Seventeen rounds of mutation on a three-helix binder for a DUF1878 domain-containing protein

The target is a DUF1878 domain-containing protein from Peptostreptococcaceae, and the binder is a designed miniprotein of 88 residues. Every structure and every verdict on binding below comes from computation; nothing has been tested in the laboratory.

Target sequence: MCGIDIDIMRKFDFIEFRQDLLFRNTGLDRVLFEYEITRKQYEDLKDLMNNYEVLISKNEEVNHNQFEQDIYNIVIQQSGNTYFVESLVLEFYKQEMYKEVFTSLYAHMDKRKFRSSNFNK
Starting design: HRRLDRLSGALRILERMYQRLQRFLREYRRDPEAAAADLAELREEFEEREEEFERAVDEEDEGFDAREMARRLVRDFERFLEELYEEL

A model of the two together, with the target as the first chain:
């Protein structure tokens, strides 16, 4: 007979996090819930997004494929799932979070940025 | 448009299930063997709560994505309970 260990507490925290996501129920929360993101994975994702935003603000080169690989390294259960990454970055953008990641790496999804350079008055 | 408050009956059941698990884990930390002996009762309680939950969800507004999220959360509870049972 062994005691409940730290793995059980991690699983319990996952359930608590999913309950929090359900109660808030924003578009971002639904992505995090749908793709079974843990609280720790979410914190690591936010750290990654902030790091990329800093690089972009310093006018340093960022690579789209490397960014997606970095996401997959945090959320291994969604490795290769480009739709997950696009959904996540878009929902961050809608929340006014990490907007330069979206505009710099996912410009093809933001037609206003592309068109505004052609239609300046 | 309906918010989570429209599922208040079902979400209240989920909250009770969560609080019951919290209480079990606190008891387990204090006395693992006594808590392990209580696990069969916990499973029976959850079976009853799951039945109440499904009735509450069926009475709520249709087409609301939160309904499906709530069902998946119940499956999370079920999976967690099964893992506890295997550990103990």
């Amino acid at each position: 007979m062994c005691g409940i260990d730290i793995d059980i507490m991690r699983k319990f925290d996952f359930i608590e996090f999913r309950q929090d996501l359900l109660f808030r129920n924003t578009g971002l929360d639904r992505v995090l819930f749908e793709y079974e993101i843990t609280r720790k994975q979410y914190e690591d994702l936010k750290d990654l997004m902030n790091n990329y935003e800093v690089l972009i603000s310093k006018n340093e080169e960022v690579n789209h494929n490397q960014f997606e690989q970095d996401i997959y390294n945090i959320v291994i259960q969604q490795s290769g799932n480009t739709y997950f990454v696009e959904s996540l970055v878009l929902e961050f953008y809608k929340q006014e979070m990490y907007k330069e990641v979206f505009t710099s790496l996912y410009a093809h999804m933001d037609k206003r940025k592309f068109r505004s350079s052609n239609f300046n008055k | 448009h309906r918010r989570l408050d429209r599922l208040s009956g079902a979400l209240r059941i989920l909250e009770r299930m969560y609080q019951r698990l919290q209480r079990f884990l606190r008891e387990y930390r204090r006395d693992p063997e006594a808590a392990a002996a209580d696990l069969a009762e916990l499973r029976e309680e959850f079976e009853e709560r799951e039945e109440e939950f499904e009735r509450a969800v069926d009475e709520e507004d249709e087409g609301f994505d939160a309904r499906e999220m709530a069902r998946r959360l119940v499956r999370d509870f079920e999976r967690f309970l099964e893992e506890l049972y295997e550990e103990l």

The starting design lays its first and third helices against the helical N-terminal part of the target. Near the middle of this surface, binder residues Y18, L21, Q22 and L25 on helix 1 and F80 on helix 3 gather around the target's F12, and F80 also reaches the target's I8, K11 and I15. Towards one end, M69 of the binder covers the target's L22, R30 and F33. Charged pairs frame the greasy contacts: the binder's R72 with the target's E34, D76 with R18, and E83 with K11. In each round, mutations are made to the best design so far, called the incumbent, and the result is compared with it.

Round 1 introduces R72I and F80D, both on helix 3. Together they are predicted to destabilize the complex severely, and the incumbent stays. F80 packs on the target's I8, K11, F12 and I15, while R72 pairs with E34. The model no longer places either new side chain reliably, so there are no new contacts to compare. A likely contributor is the acid at 80, which puts a charge where an aromatic ring met mostly greasy side chains.

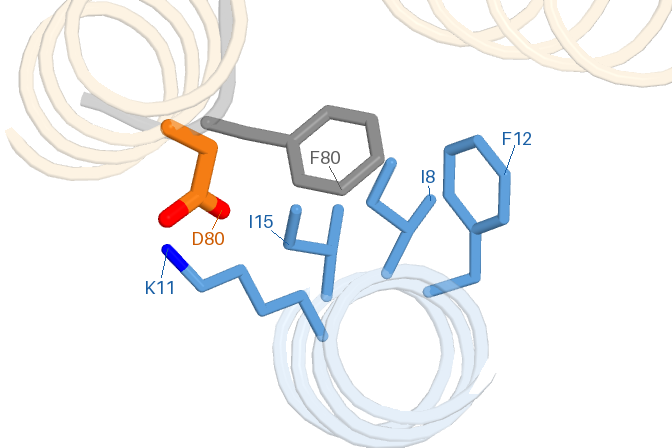
Close-up of F80D with the target's I8, K11, F12 and I15; the old side chain is gray, the new one orange and the target's residues blue. Only one of the repeated predictions is pictured each time, with dashes for its possible hydrogen bonds; the text counts only contacts that most of the models share.

Round 2 brings Y18L on helix 1 and F77L on helix 3. Predicted binding is reduced, and neither change is kept. Y18 touches the target's F12, E16 and Q19 and hydrogen-bonds to E16; L18 keeps only Q19. L77 still packs on I15, as F77 did. Leucine's inability to hydrogen-bond to E16 may be part of the cost.

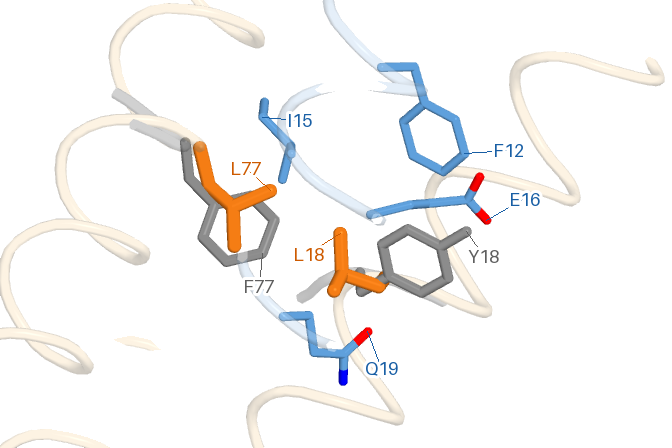
Close-up of Y18L and F77L beside the target's F12, I15, E16 and Q19.

Round 3 tests D65S and L73I on helix 3. Predicted binding is essentially unchanged, so the incumbent is retained. Position 65 sits only at the edge of the target's R30 before and after. I73 keeps the target's R18 and Q19 and adds L22 and F33, but Y18 loses its packing on Q19, which perhaps offsets the gain.

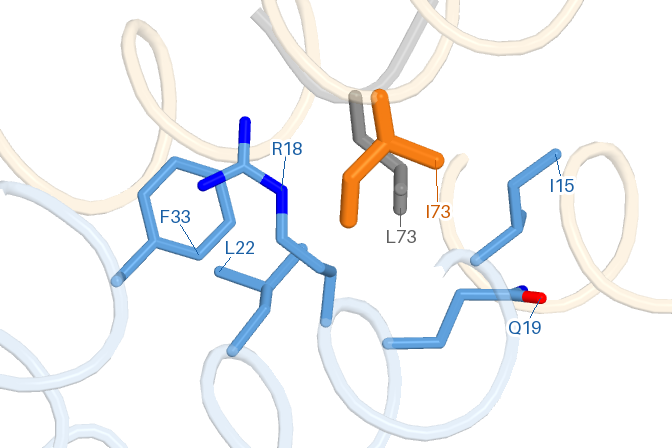
Close-up of L73I with the target's I15, R18, Q19, L22 and F33.

Round 4 combines Y28F on helix 1 with R72T and L73F on helix 3. The trio is much less likely to bind, by the model, and is dropped. F28 loses the tyrosine's hydrogen bond to the backbone of the target's G3, and T72 loses the salt bridge to E34, keeping only F33. F73 gains packing on I15 and F33. The added greasy contact probably does not repay the lost polar ones.

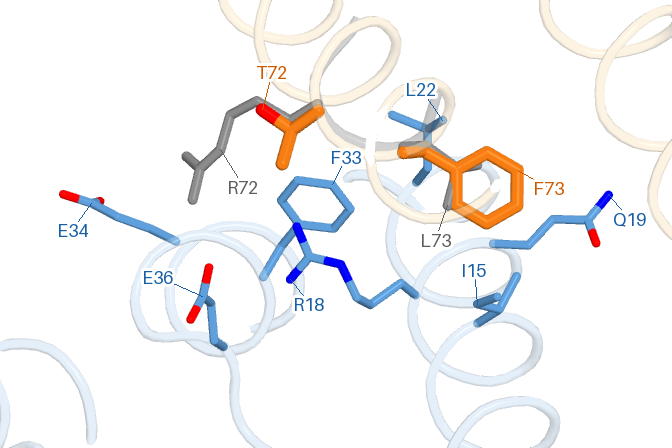
Close-up of L73F and R72T with the target's I15, R18, Q19, L22, F33, E34 and E36.

Round 5 makes three mutations: L25F on helix 1, and F64E and M69I on helix 3. Predicted affinity is far lower, and the incumbent stands. L25 packs on the target's F12 and M69 on L22, R30 and F33, whereas F64 has no steady contact with the target. None of the replacements is placed with confidence, so the contacts cannot say which mutation does the damage.

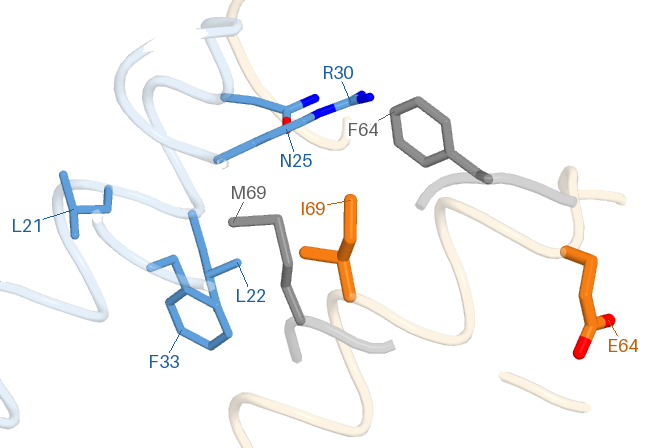
Close-up of M69I and F64E near the target's L21, L22, N25, R30 and F33.

Round 6 pairs A66I with F80I, both on helix 3. The result is predicted to bind worse and is set aside. I66 gains firm packing on the target's L22 and N25, where alanine made only marginal contact. I80 holds K11, F12 and I15 but gives up I8, and Y18 and Q22 on helix 1 both lose F12. Isoleucine is smaller than phenylalanine, which may leave the region around F12 less well filled.

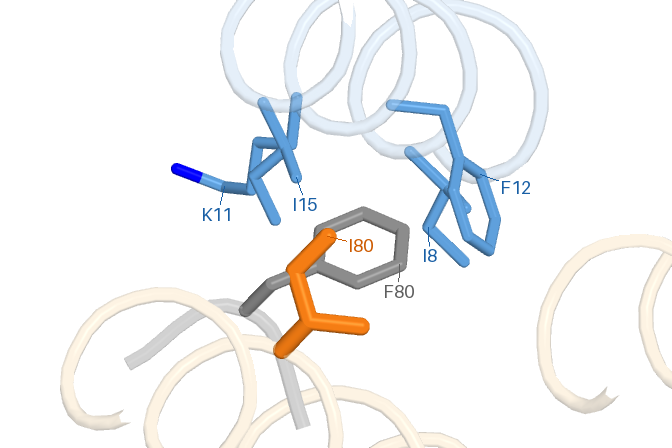
Close-up of F80I with the target's I8, K11, F12 and I15.

Round 7 returns to three earlier positions with Y28L, R72K and L73E. By the model, this version is less likely to bind, and it is not adopted. L28 loses the hydrogen bond to the backbone of G3, and K72 keeps F33 but not the salt bridge to E34. E73 does gain a hydrogen bond to the backbone of the target's Q19. That single new bond probably fails to cover the polar contacts lost elsewhere.

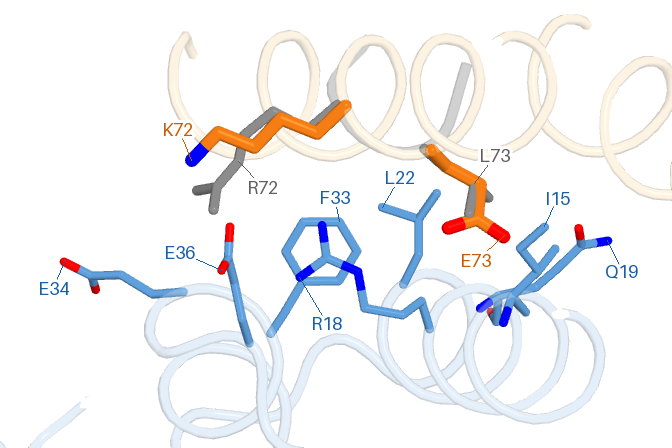
Close-up of L73E and R72K with the target's I15, R18, Q19, L22, F33, E34 and E36.

Round 8 changes A66Q and F77M on helix 3. Predicted binding is improved, and both mutations pass into a new incumbent. Q66 hydrogen-bonds to the backbone of the target's L22 and packs on L22 and N25, while M77 keeps the packing on I15. L14 and A70 of the binder also settle on L22. Glutamine's longer, polar side chain offers contacts that alanine cannot, a plausible part of the gain, though F77M arrives with it.

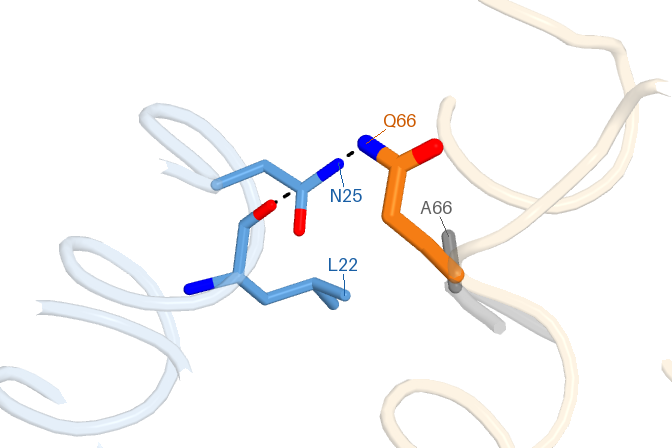
Close-up of A66Q with the target's L22 and N25.

Round 9 adds A10Q and Y18K on helix 1. The prediction is about the same as before, and the incumbent remains. Residue 10 has no steady target contact in either form. K18 still packs on F12, E16 and Q19 but loses the hydrogen bond to E16; E15 gains one to Q19, while L14 leaves Q19 and L22. These gains and losses may roughly cancel.

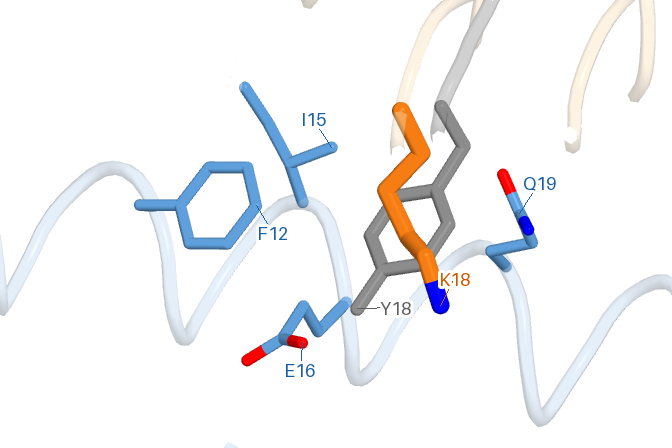
Close-up of Y18K with the target's F12, I15, E16 and Q19.

Round 10 places isoleucine at two positions, L11I and Q66I. The pair is predicted to destabilize the complex, so Q66 and L11 stay. I11 keeps the target's F23 but loses L22. I66 keeps N25 but loses both the packing on L22 and the hydrogen bond to its backbone, which isoleucine's side chain cannot make. That loss is a reasonable suspect, though not an isolated one.

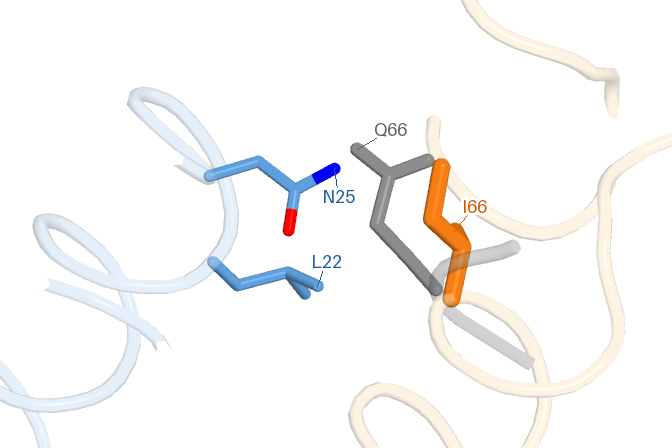
Close-up of Q66I with the target's L22 and N25.

Round 11 tries Y18K again, now beside M17I. This time predicted affinity is higher, and both mutations are carried forward. K18 packs on F12, E16 and Q19 as Y18 did, and E15 and Q22 gain hydrogen bonds to the target's Q19 and E16. Residue 17 has no steady target contact before or after. Since Y18K with A10Q made no difference, M17I may matter, but the contacts do not show how.

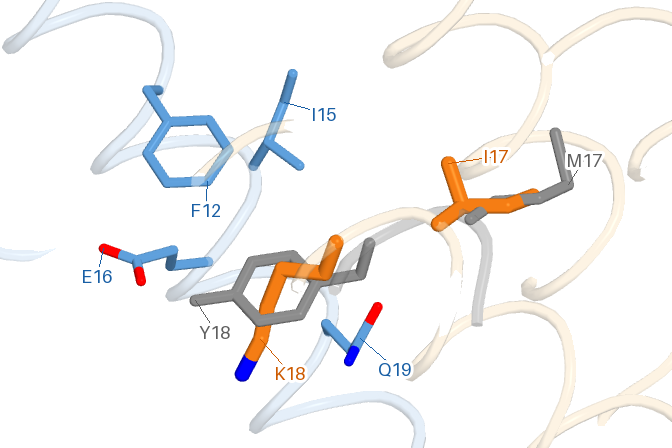
Close-up of Y18K and M17I near the target's F12, I15, E16 and Q19.

Round 12 joins L11M and Q22R on helix 1 with D76E on helix 3. The trio is predicted to stabilize the complex, and it defines the next incumbent. M11 retains the target's L22 and F23. R22 still packs on F12 and replaces a hydrogen bond to E16 with a salt bridge, while E76 keeps its salt bridge to R18. R72 also reaches the target's E36. A better match of opposite charges is the likeliest reason, with no single mutation isolated.

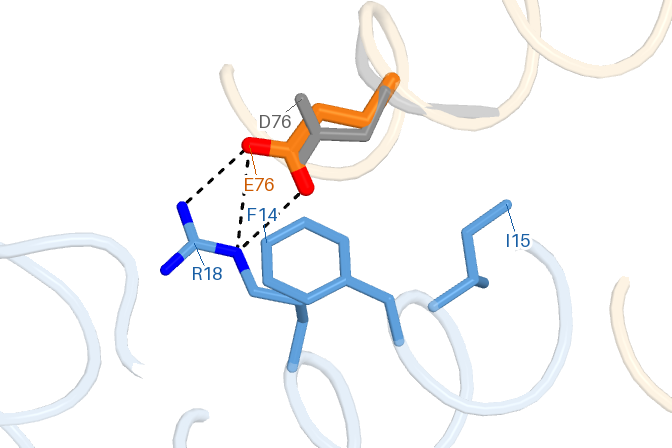
Close-up of D76E with the target's F14, I15 and R18.

Round 13 tests E15Y, R22A and F80Q. Predicted binding is reduced, and all three are discarded. Y15 gives up the hydrogen bond to Q19 for packing on F23, A22 loses both the salt bridge to E16 and the contact with F12, and Q80 lets go of I8. Alanine is too short and uncharged to replace arginine here, which probably accounts for some of the loss.

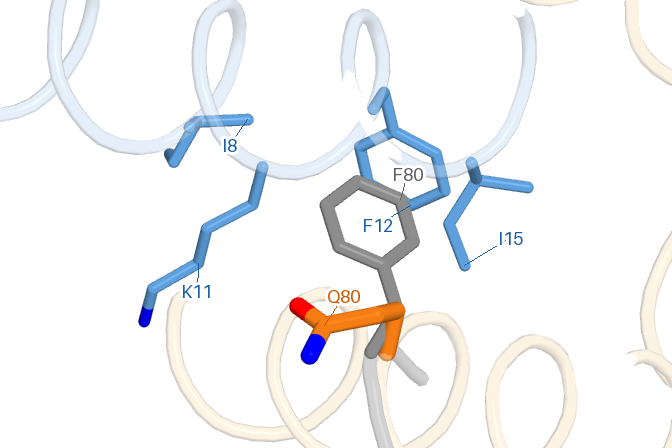
Close-up of F80Q with the target's I8, K11, F12 and I15.

Round 14 consists of R72K, F80M and E87D, all on helix 3. This combination is predicted to bind worse, and the incumbent holds. K72 keeps F33 but loses the salt bridges to E34 and E36. M80 stays on I8, F12 and I15 without K11, and D87 gains packing on I4. The missing salt bridges are the clearest loss, although lysine carries the same charge as arginine.

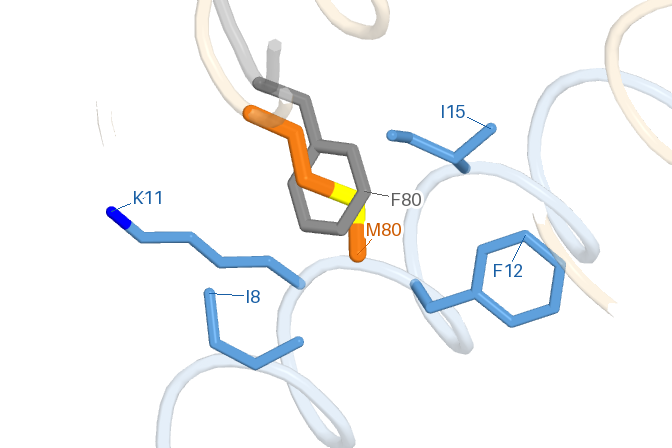
Close-up of F80M with the target's I8, K11, F12 and I15.

Round 15 pairs R29K on helix 1 with A70L on helix 3. The outcome is a lower predicted affinity, and neither mutation is kept. K29 gains a salt bridge to the target's D5, and L70 still packs on L22. Q66, however, loses its hydrogen bond to the backbone of L22 and its packing on N25. The bulkier leucine may disturb this neighbouring site.

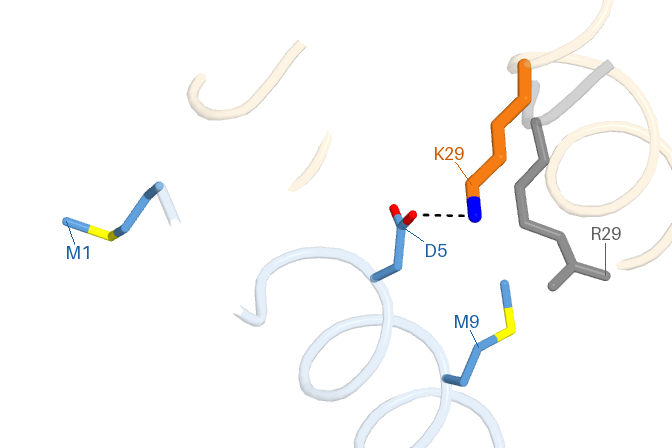
Close-up of R29K with the target's M1, D5 and M9.

Round 16 puts E15L and L25P into helix 1. The complex is predicted to be strongly destabilized, and the incumbent is unchanged. L15 trades the hydrogen bond to Q19 for packing on F23. P25 still packs on M9 and F12, yet K18 and R22 lose F12 and F80 loses I8. Proline fits poorly within a helix, so a disturbed helix 1 is a reasonable explanation.

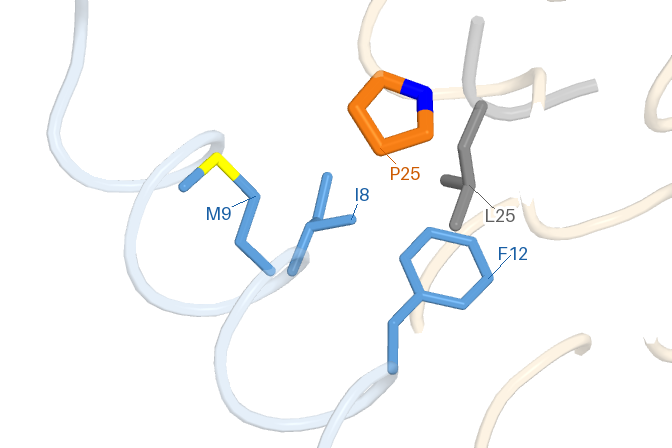
Close-up of L25P with the target's I8, M9 and F12.

Round 17 combines L14F with Q66M. The model rates this pair much less likely to bind, and it is rejected. F14 packs on I15 and Q19, and M66 on L22 and N25, but the hydrogen bond to the backbone of L22 disappears, as do the contacts of M11 with F23 and A70 with L22. Methionine cannot replace glutamine's hydrogen bond, though that alone hardly explains so large a drop.

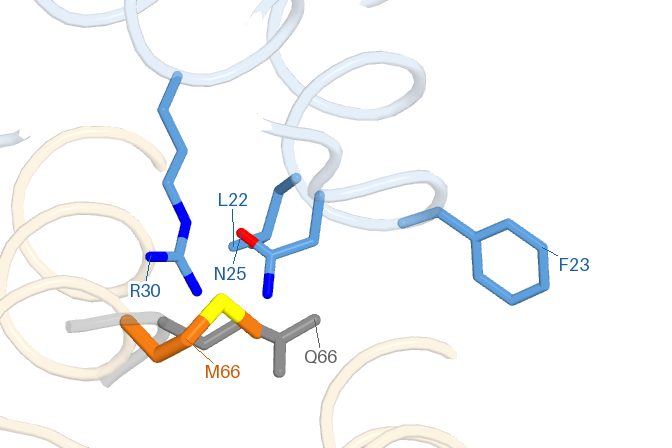
Close-up of Q66M with the target's L22, F23, N25 and R30.

The best design overall is therefore the incumbent set in round 12, carrying L11M, M17I, Y18K, Q22R, A66Q, D76E and F77M. It is predicted to bind far better than the starting design.

Final design: HRRLDRLSGAMRILERIKQRLRRFLREYRRDPEAAAADLAELREEFEEREEEFERAVDEEDEGFDQREMARRLVREMERFLEELYEEL

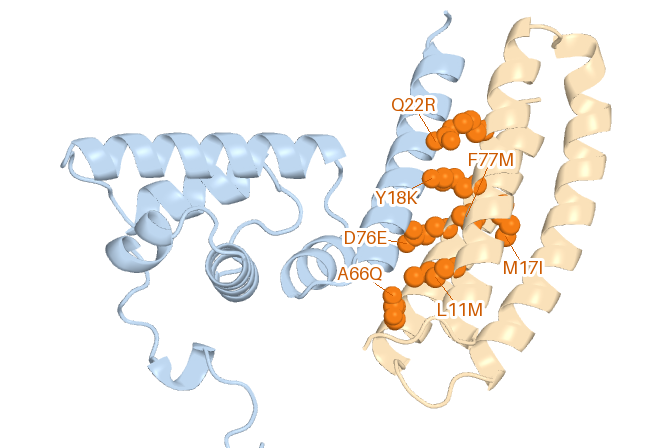
The whole final complex, with the target in pale blue, the binder in pale orange and the side chains that differ from the start as orange spheres.

Taken together, the predictions favor a binder that fills the greasy surface around the target's I8, F12 and I15 and surrounds it with matched charges. Phenylalanine at 80 is the steadiest choice: aspartate, isoleucine, glutamine and methionine all appear in losing combinations. Leucine at 25 looks worth keeping, since phenylalanine and proline both accompany large losses. At 66, glutamine suits the exposed backbone of L22, whereas isoleucine and methionine accompany losses. Arginine at 72 is favored opposite E34 and E36, as isoleucine, threonine and lysine all coincide with weaker predictions. Facing the target's E16, a basic residue at 22 fits well, and lysine is at least tolerated at 18, where leucine fares poorly in company. An acid at 76 answers R18. At 11, methionine belongs to an improved set and isoleucine to a weakened one, and at 15 the polar glutamate is a safer choice than tyrosine or leucine. What to avoid is trading these polar contacts for extra greasy packing, placing an acid at 80, or putting proline within helix 1. Because mutations were always made in groups, these preferences are tendencies rather than isolated effects, and only experiment can show whether the design binds.